User: Which surface does this 80-residue minibinder cover on its target, a tetratricopeptide repeat protein from Streptomyces?

Target: MAWIASERGDHYRLTGRHEEASAALRDCLSREPEDANSWAILGELHRLRGEYEEALRHLDHALSPSPDYGYAYAERARVYVALGRTEEARADLERSPTRDGS

Starting binder: MTELEKFIENAKKTLAELQKLGKKDLSAEEIDKIIEKAEELAKAVDKAYSETGGTNPKLADLANNALFIVVDMKRKRKAL

The two are predicted to dock like this:
């Protein structure tokens, strides 16, 4: 089941098991290629490895079907900060609601 | 007070201090130091956020606010 593989991938990410996380998330995406959560988590893993262009591609895939996905905006902002693209980073931070608007 | 609660309290104090410092008329060196500290804070808060389940809204807000400081200070630094 694709959502099970995505949930396992997120669990592996949160416990520092990044290669196992990547494998589970790619398994999810092989069956559910528009799963925004799996794309966003893979983007985070690429960011943590310093693979910023790959991170952007994955985060863009997460945001295409889910344009209100604050987690993905927050991760993309971090990639833009690392690349020195501060205007893009700021725009994504403003679109990164960690809480329902207040 | 739990270890996480202590971390959050200390991070809030650091964030508030950096926000206050960022409002002053700053030299290039002072701006660079604020950027360094804000980046360190964001990284530490992100690590705690990931380690505690990736759902704590206080940690998410702290990390984002630290990154706002980084971005704003970099813009200010460039204007010098």
């Amino acid at each position: 089941m694709a959502w099970i593989a995505s949930e396992r991938g997120d669990h592996y990410r949160l416990t520092g098991r990044h290669e196992e996380a990547s494998a589970a998330l790619r398994d999810c995406l092989s069956r559910e290629p528009e799963d925004a959560n799996s794309w966003a988590i893979l983007g985070e893993l690429h960011r943590l490895r310093g693979e910023y262009e790959e991170a952007l591609r994955h985060l863009d895939h997460a945001l295409s079907p889910s344009p209100d996905y604050g987690y993905a905006y927050a991760e993309r902002a971090r990639v833009y900060v690392a690349l020195g693209r501060t205007e893009e980073a700021r725009a994504d931070l403003e679109r990164s609601p960690t809480r329902d608007g207040s | 007070m739990t270890e996480l609660e202590k971390f959050i309290e200390n991070a809030k104090k650091t964030l508030a201090e950096l926000q206050k410092l960022g409002k002053k008329d700053l030299s290039a060196e002072e701006i660079d130091k604020i950027i360094e500290k804000a980046e360190e804070l964001a990284k530490a808060v992100d690590k705690a956020y990931s380690e505690t389940g990736g759902t704590n809204p206080k940690l998410a807000d702290l990390a984002n606010n630290a990154l706002f400081i980084v971005v704003d200070m970099k813009r200010k630094r460039k204007a010098l």

Reply: It covers a helical face around target R78, T86, R90 and L93, plus the loop carrying T98, using its second and third helices. All structures and binding changes here are a model's predictions, not observations. Each round is compared with the parent sequence, the best design so far.

User: Binder S50 grazes target R13 and L14, while binder R75 pairs with target E87 near the like-charged R90. Does S50I+R75N gain or lose affinity?

Reply: It loses much of its predicted affinity. No reliable pose emerges, so contacts cannot explain why.

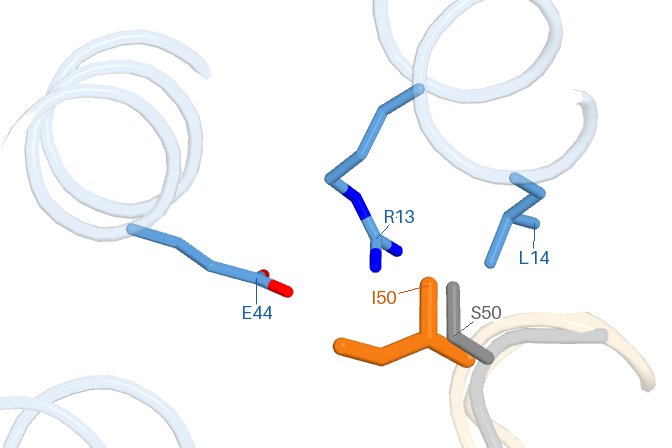
S50I laid onto the parent's pose near target R13, L14 and E44, with the old side chain gray, the new orange and target residues blue. These views use one predicted model apiece and draw its polar contacts as dashes; a bond that most other predictions lack is treated as absent in the text.

User: Binder V71 rests against target T86 and R90. I can only afford improvements; does V71A+R75F qualify?

Reply: It doesn't; predicted binding drops sharply, with no convincing placement. Alanine may leave a gap, and phenylalanine cannot pair with target E87.

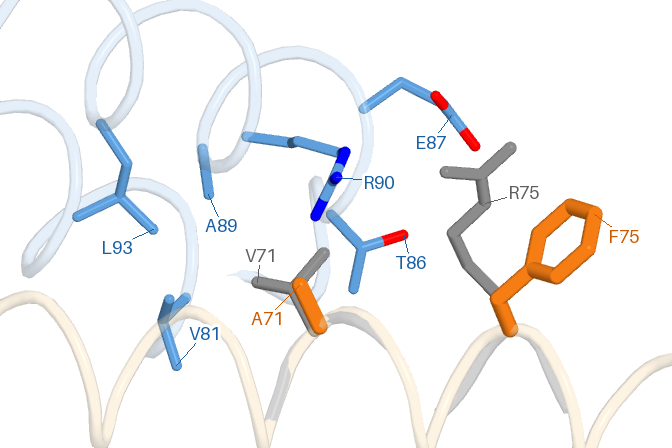
V71A+R75F laid onto the parent's pose near target T86, E87 and R90.

User: Binder Y49 has no stable contact, and F68 lies against target R90, L93 and E94. Is Y49R+F68L+R75N a help, a hindrance or neither?

Reply: Neither, in the model, so the parent stays. The pose shifts: binder L68 keeps only target L93, and binder R49 nears target R78. Binder N75 hydrogen-bonds to target T86, and binder K78 to the target's G84 backbone. Gains and losses may cancel.

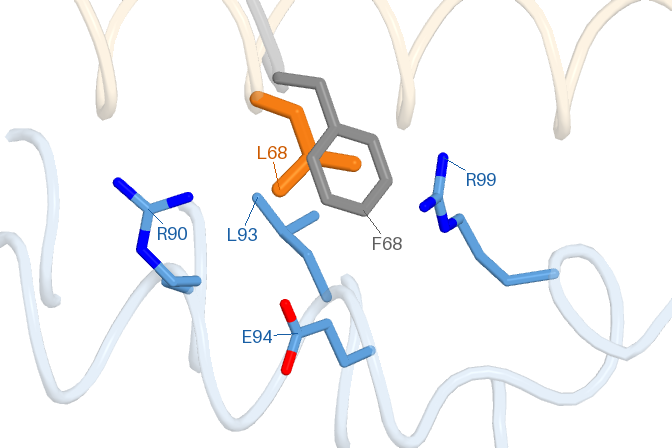
F68L beside target R90, L93 and E94.

User: Would Y49R+S50I, at two positions that hardly touch the target, raise or lower binding?

Reply: Raise it, the model says, making this the parent sequence. Binder R49 forms salt bridges with target E44 and E75, despite nearby R47 and R78. Binder I50 meets target L48, and binder D46 adds target R47 to its pairing with R78. Complementary charges probably help, though neither change is isolated.

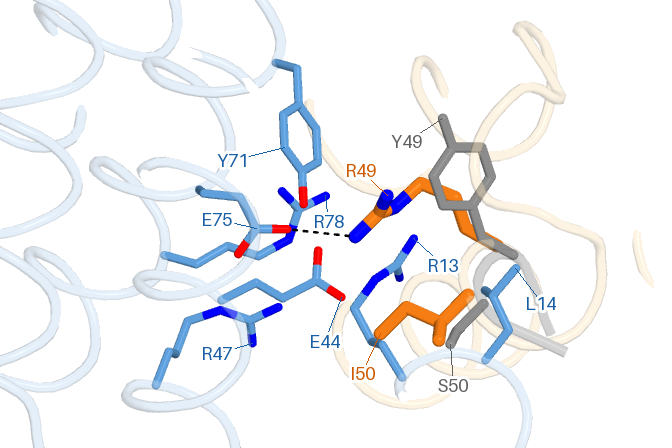
Y49R+S50I near target E44, R47, E75 and R78.

User: Binder A63 brushes target R78; binder N64 touches target L93 and hydrogen-bonds to S96. Is A63V+N64M less sticky?

Reply: Yes, far less by prediction. In a different pose, binder V63 meets target V81, and binder M64 meets target A77, R78 and L93. The added bulk may not fit the original arrangement.

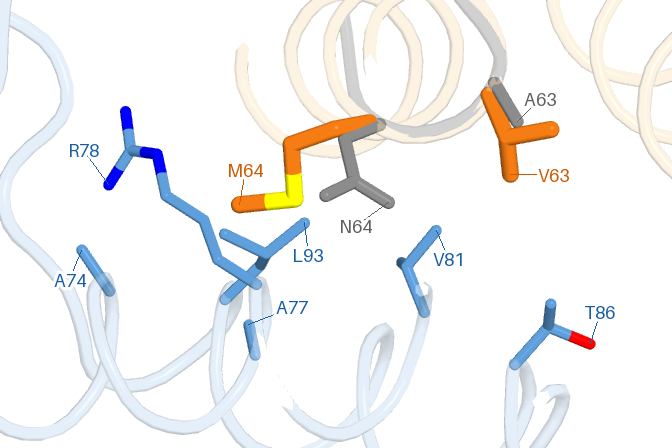
A63V+N64M near target A77, R78, V81 and L93, with the old binder laid onto the new pose.

User: Binder L67 nestles against target R78, V81 and L93, and binder D72 pairs with target R90. Does N64S+L67M+D72E gain or lose affinity?

Reply: It loses heavily in the model and finds no dependable pose. Even conservative changes may upset the fit, but the culprit is unclear.

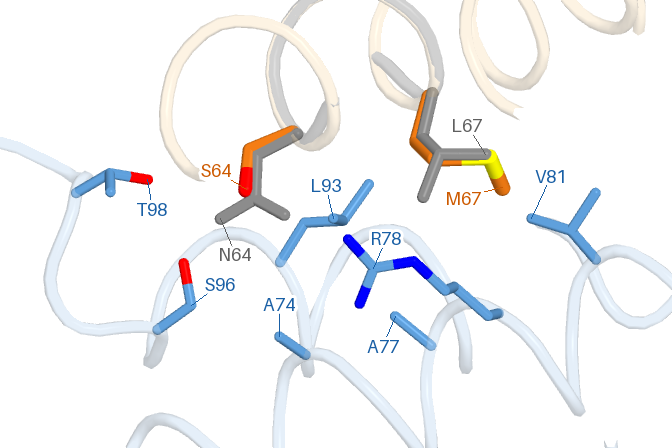
N64S and L67M laid onto the parent's pose near target R78, V81, L93 and S96.

User: Binder F68 now touches target L93 and E94, and binder R75 still pairs with target E87. Does F68Y+R75Y qualify as an improvement?

Reply: It doesn't; computed binding falls steeply. Binder Y68 contacts target L93 and R99, while Y75 only skims E87 and R90. Losing the salt bridge without a polar replacement may contribute.

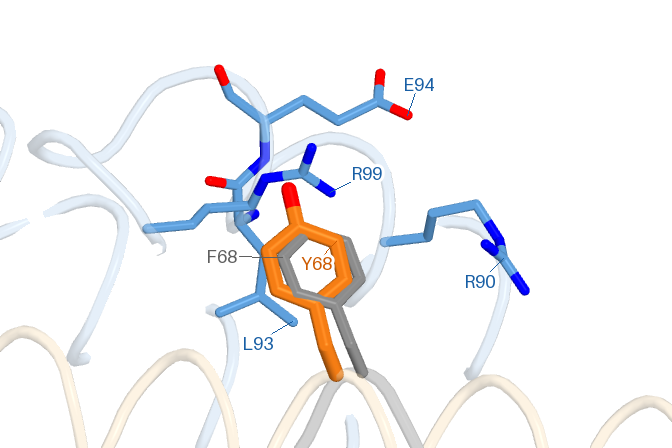
F68Y beside target L93, E94 and R99.

User: Binder D46 bridges target R47 and R78. What is your verdict on D46M+R75H?

Reply: A major predicted hindrance, with no trustworthy pose. Methionine cannot offset those arginines' charge, though the histidine may matter too.

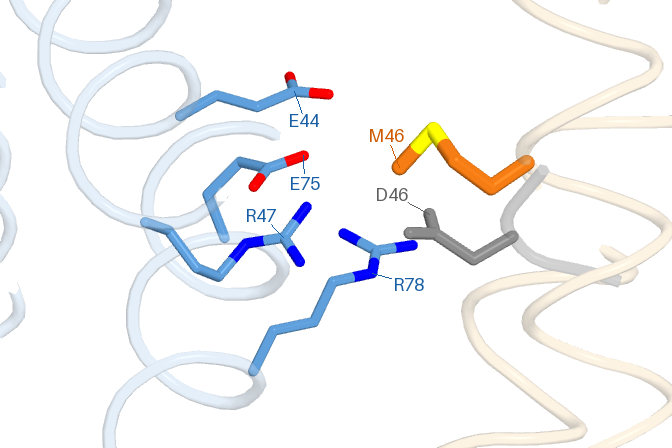
D46M near target R47 and R78.

User: Binder D61 touches target T98. Would D61K+R75N, which also replaces the partner of target E87, raise or lower binding?

Reply: Raise it, by prediction, and both changes enter the parent sequence. Binder K61 lies along target P97 to D100, hydrogen-bonding to the R99 backbone and pairing with D100. Binder N75 hydrogen-bonds to target T86. Lysine plausibly suits the loop's acid, while asparagine avoids repelling target R90.

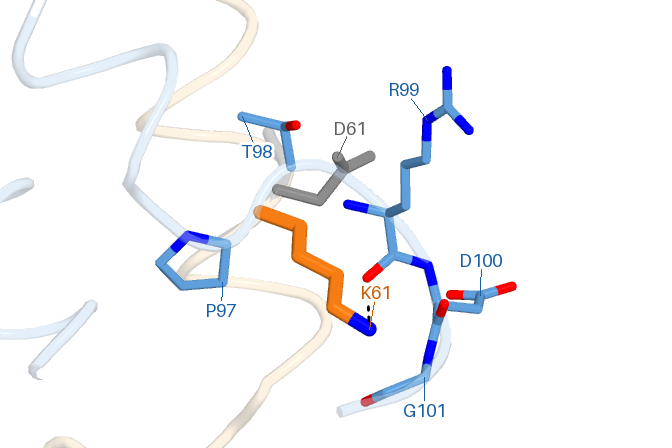
D61K beside target P97, T98, R99 and D100.

User: Binder V45 and I69 make no lasting target contact; F68 now touches target R90, L93, E94 and T98. Is V45A+F68L+I69V less sticky?

Reply: No, it is predicted to be stickier and becomes the parent. Binder L68 keeps target R90 and L93, A45 and V69 stay uninvolved, and binder K61 loses target P97 and its D100 salt bridge. These contacts don't explain the gain.

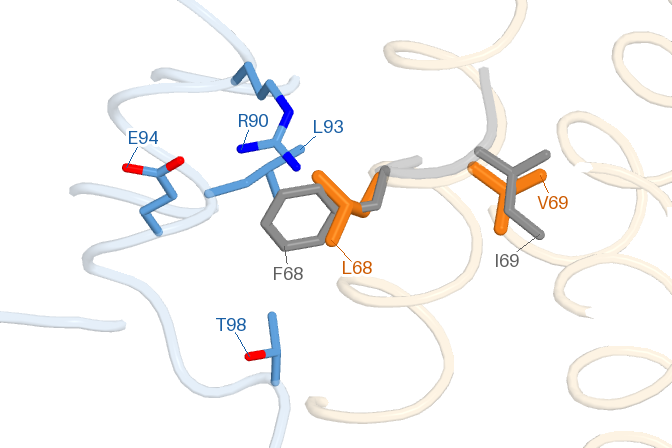
F68L and I69V, with target R90, L93, E94 and T98.

User: Binder K61 rests on target T98, and binder L67 on target A77, R78, V81 and L93. Does K61Y+L67M gain or lose affinity?

Reply: It suffers a large predicted loss. Binder Y61 spreads along target P97 to G101, but binder M67 keeps only target V81 and L93. Extra loop contact apparently cannot replace leucine's fit.

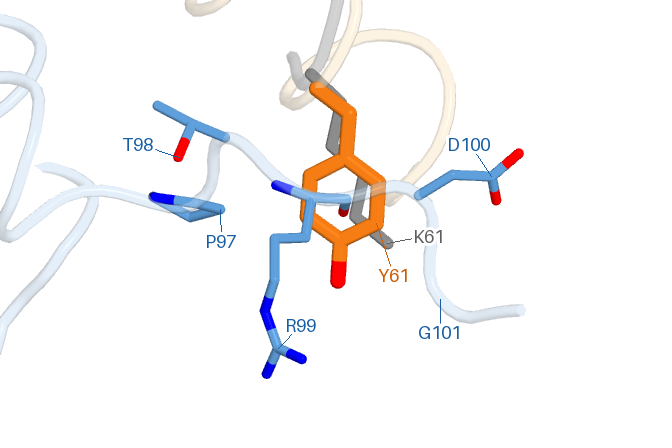
K61Y beside target P97 to G101.

User: Binder N64 now hydrogen-bonds to target R78, which also pairs with binder D46. Does D46F+N64G make the cut?

Reply: It doesn't; modelled binding goes far down. In a shifted pose, binder F46 meets target Y71, A74 and R78, binder G64 scarcely reaches target L93, and binder R49 loses its salt bridges. Dismantling the polar network is the likely cost.

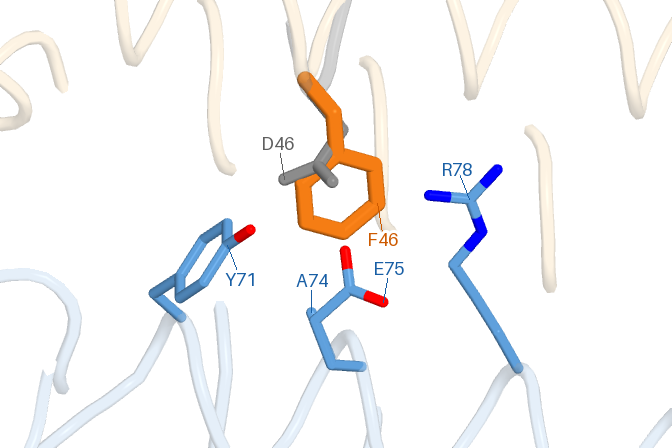
D46F near target Y71, A74 and R78, with the old binder laid onto the new pose.

User: Binder N56 sits in a loop without a regular target partner. Does N56D+N64F help or hinder?

Reply: It is a predicted hindrance. Binder D56 stays uninvolved, while F64 lies against target L93, S96 and R99. That packing seems a poor trade for the hydrogen bond to target R78.

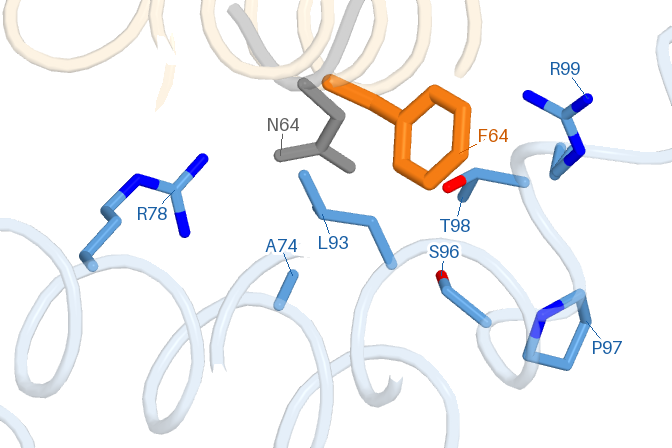
N64F near target R78, L93, S96 and R99.

User: Binder G53, also in a loop, grazes target L14. Would G53W+N64S+L67V raise or lower binding?

Reply: Lower it greatly, the model says. Binder W53 reaches target E7 and H11, S64 touches T98 instead of bonding to R78, and V67 loses A77 and V81. The shorter side chains probably underfill the interface's center.

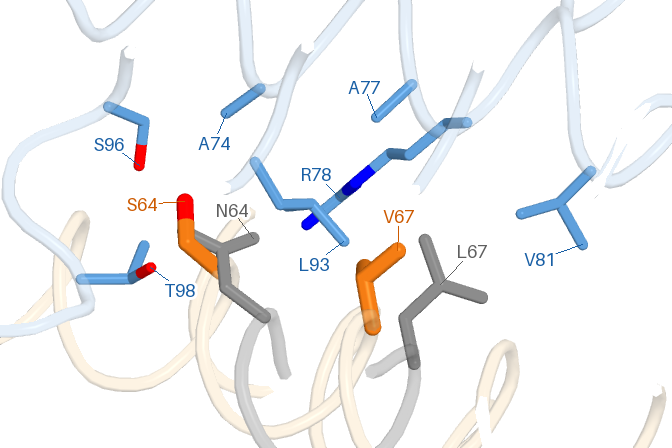
N64S and L67V near target A77, R78, V81 and T98.

User: Binder K78 hydrogen-bonds to target T86, and binder D72 still pairs with target R90. Is L67E+D72G+K78L less sticky?

Reply: Yes, much less in the model. Binder E67 retains only target L93, while G72 and L78 have no steady partners. A charge likely suits the greasy patch poorly, and polar anchors vanish too.

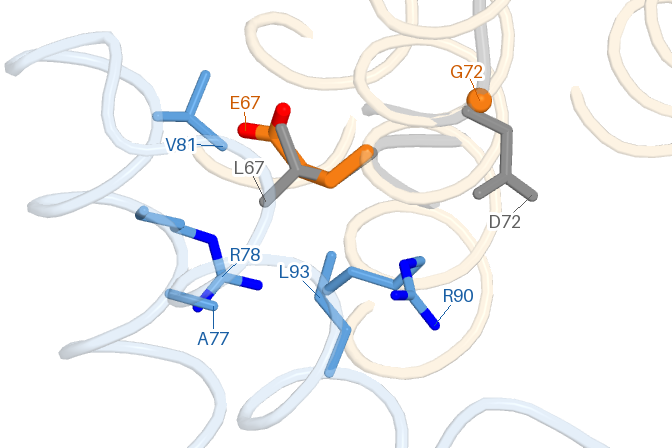
L67E and D72G near target V81, R90 and L93.

User: Binder N64 and N75 hydrogen-bond to target R78 and T86, respectively. Does N64F+N75R gain or lose affinity?

Reply: It loses substantially, by prediction. The pose shifts, with binder F64 against target L93, S96 and T98. Binder R75 regains target E87 but sits near R90, and binder K78 loses target T86. The drop exceeds that of N56D+N64F, hinting that asparagine suits position 75 better here.

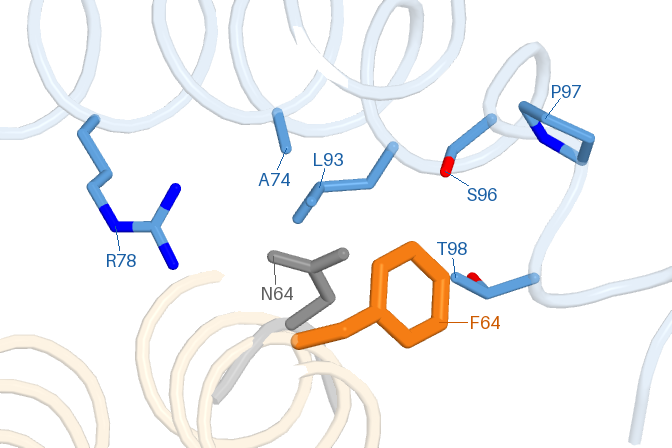
N64F near target L93, S96 and T98.

User: Binder K61 touches target T98, while binder V71 and K78 both contact target T86. Is K61A+V71A+K78F worth my budget?

Reply: No; expected binding falls a long way. Binder A61 and A71 merely brush the target, and F78 has no stable contact. Thinner packing and the lost hydrogen bond probably add up.

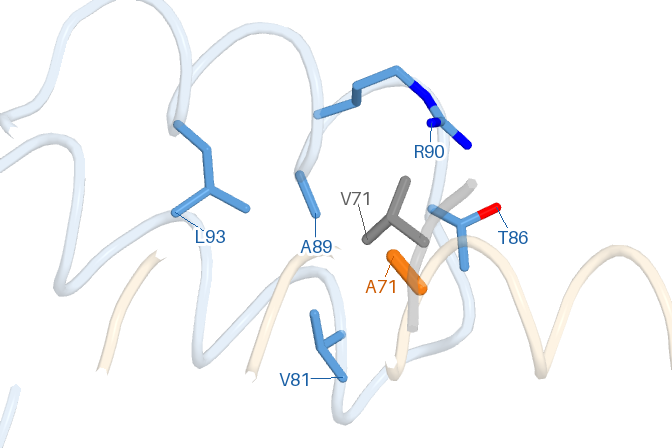
V71A near target T86 and R90.

User: Binder D46 and D72 form salt bridges to the target's arginines. What is your verdict on D46G+D72Q?

Reply: A severe predicted hindrance, leaving no credible pose. Removing both acids likely leaves those arginines without partners.

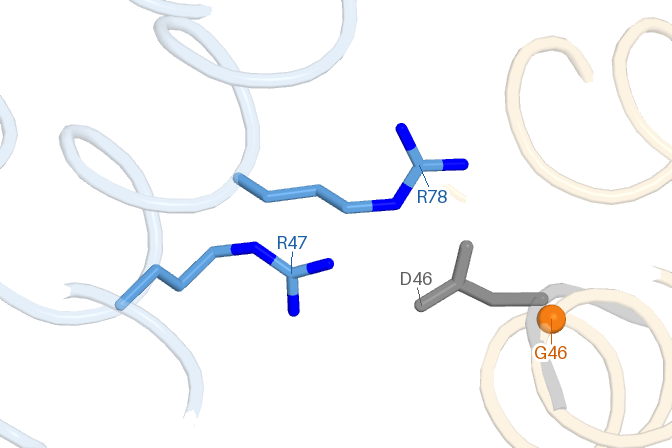
D46G laid onto the parent's pose near target R47 and R78.

User: Which design comes out best, and what does this target want?

Reply: The best carries V45A+D61K+F68L+I69V+R75N on top of Y49R+S50I. Its predicted binding is far better than the start's, and its modelled interface is confident.

Final binder: MTELEKFIENAKKTLAELQKLGKKDLSAEEIDKIIEKAEELAKAADKARIETGGTNPKLAKLANNALLVVVDMKNKRKAL

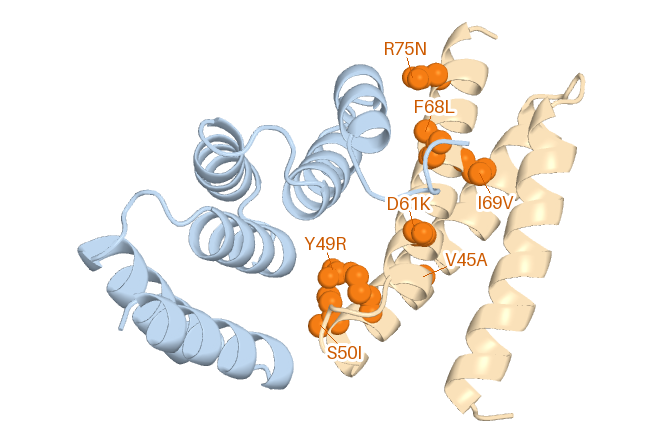
The final complex, target pale blue and binder pale orange, with changed side chains as orange spheres.

Changes always came in groups, so individual credit is inferred. The predictions favor a hydrophobic center: binder L67 against target A77, R78, V81 and L93, with leucine at 68 and valine at 71 beside target R90.

Around it they favor matched charges, with binder D46 facing target R47 and R78, binder R49 facing target E44 and E75, and binder D72 facing target R90. Binder N64 supplies a hydrogen bond to target R78, binder N75 and K78 bond to target T86, and binder K61 rests on the target's loop.

They disfavor removing the acids at binder 46 and 72, replacing N64 or L67, shrinking V71, or placing aromatic rings at 75. Extra contacts elsewhere do not appear to make up for losing these anchors.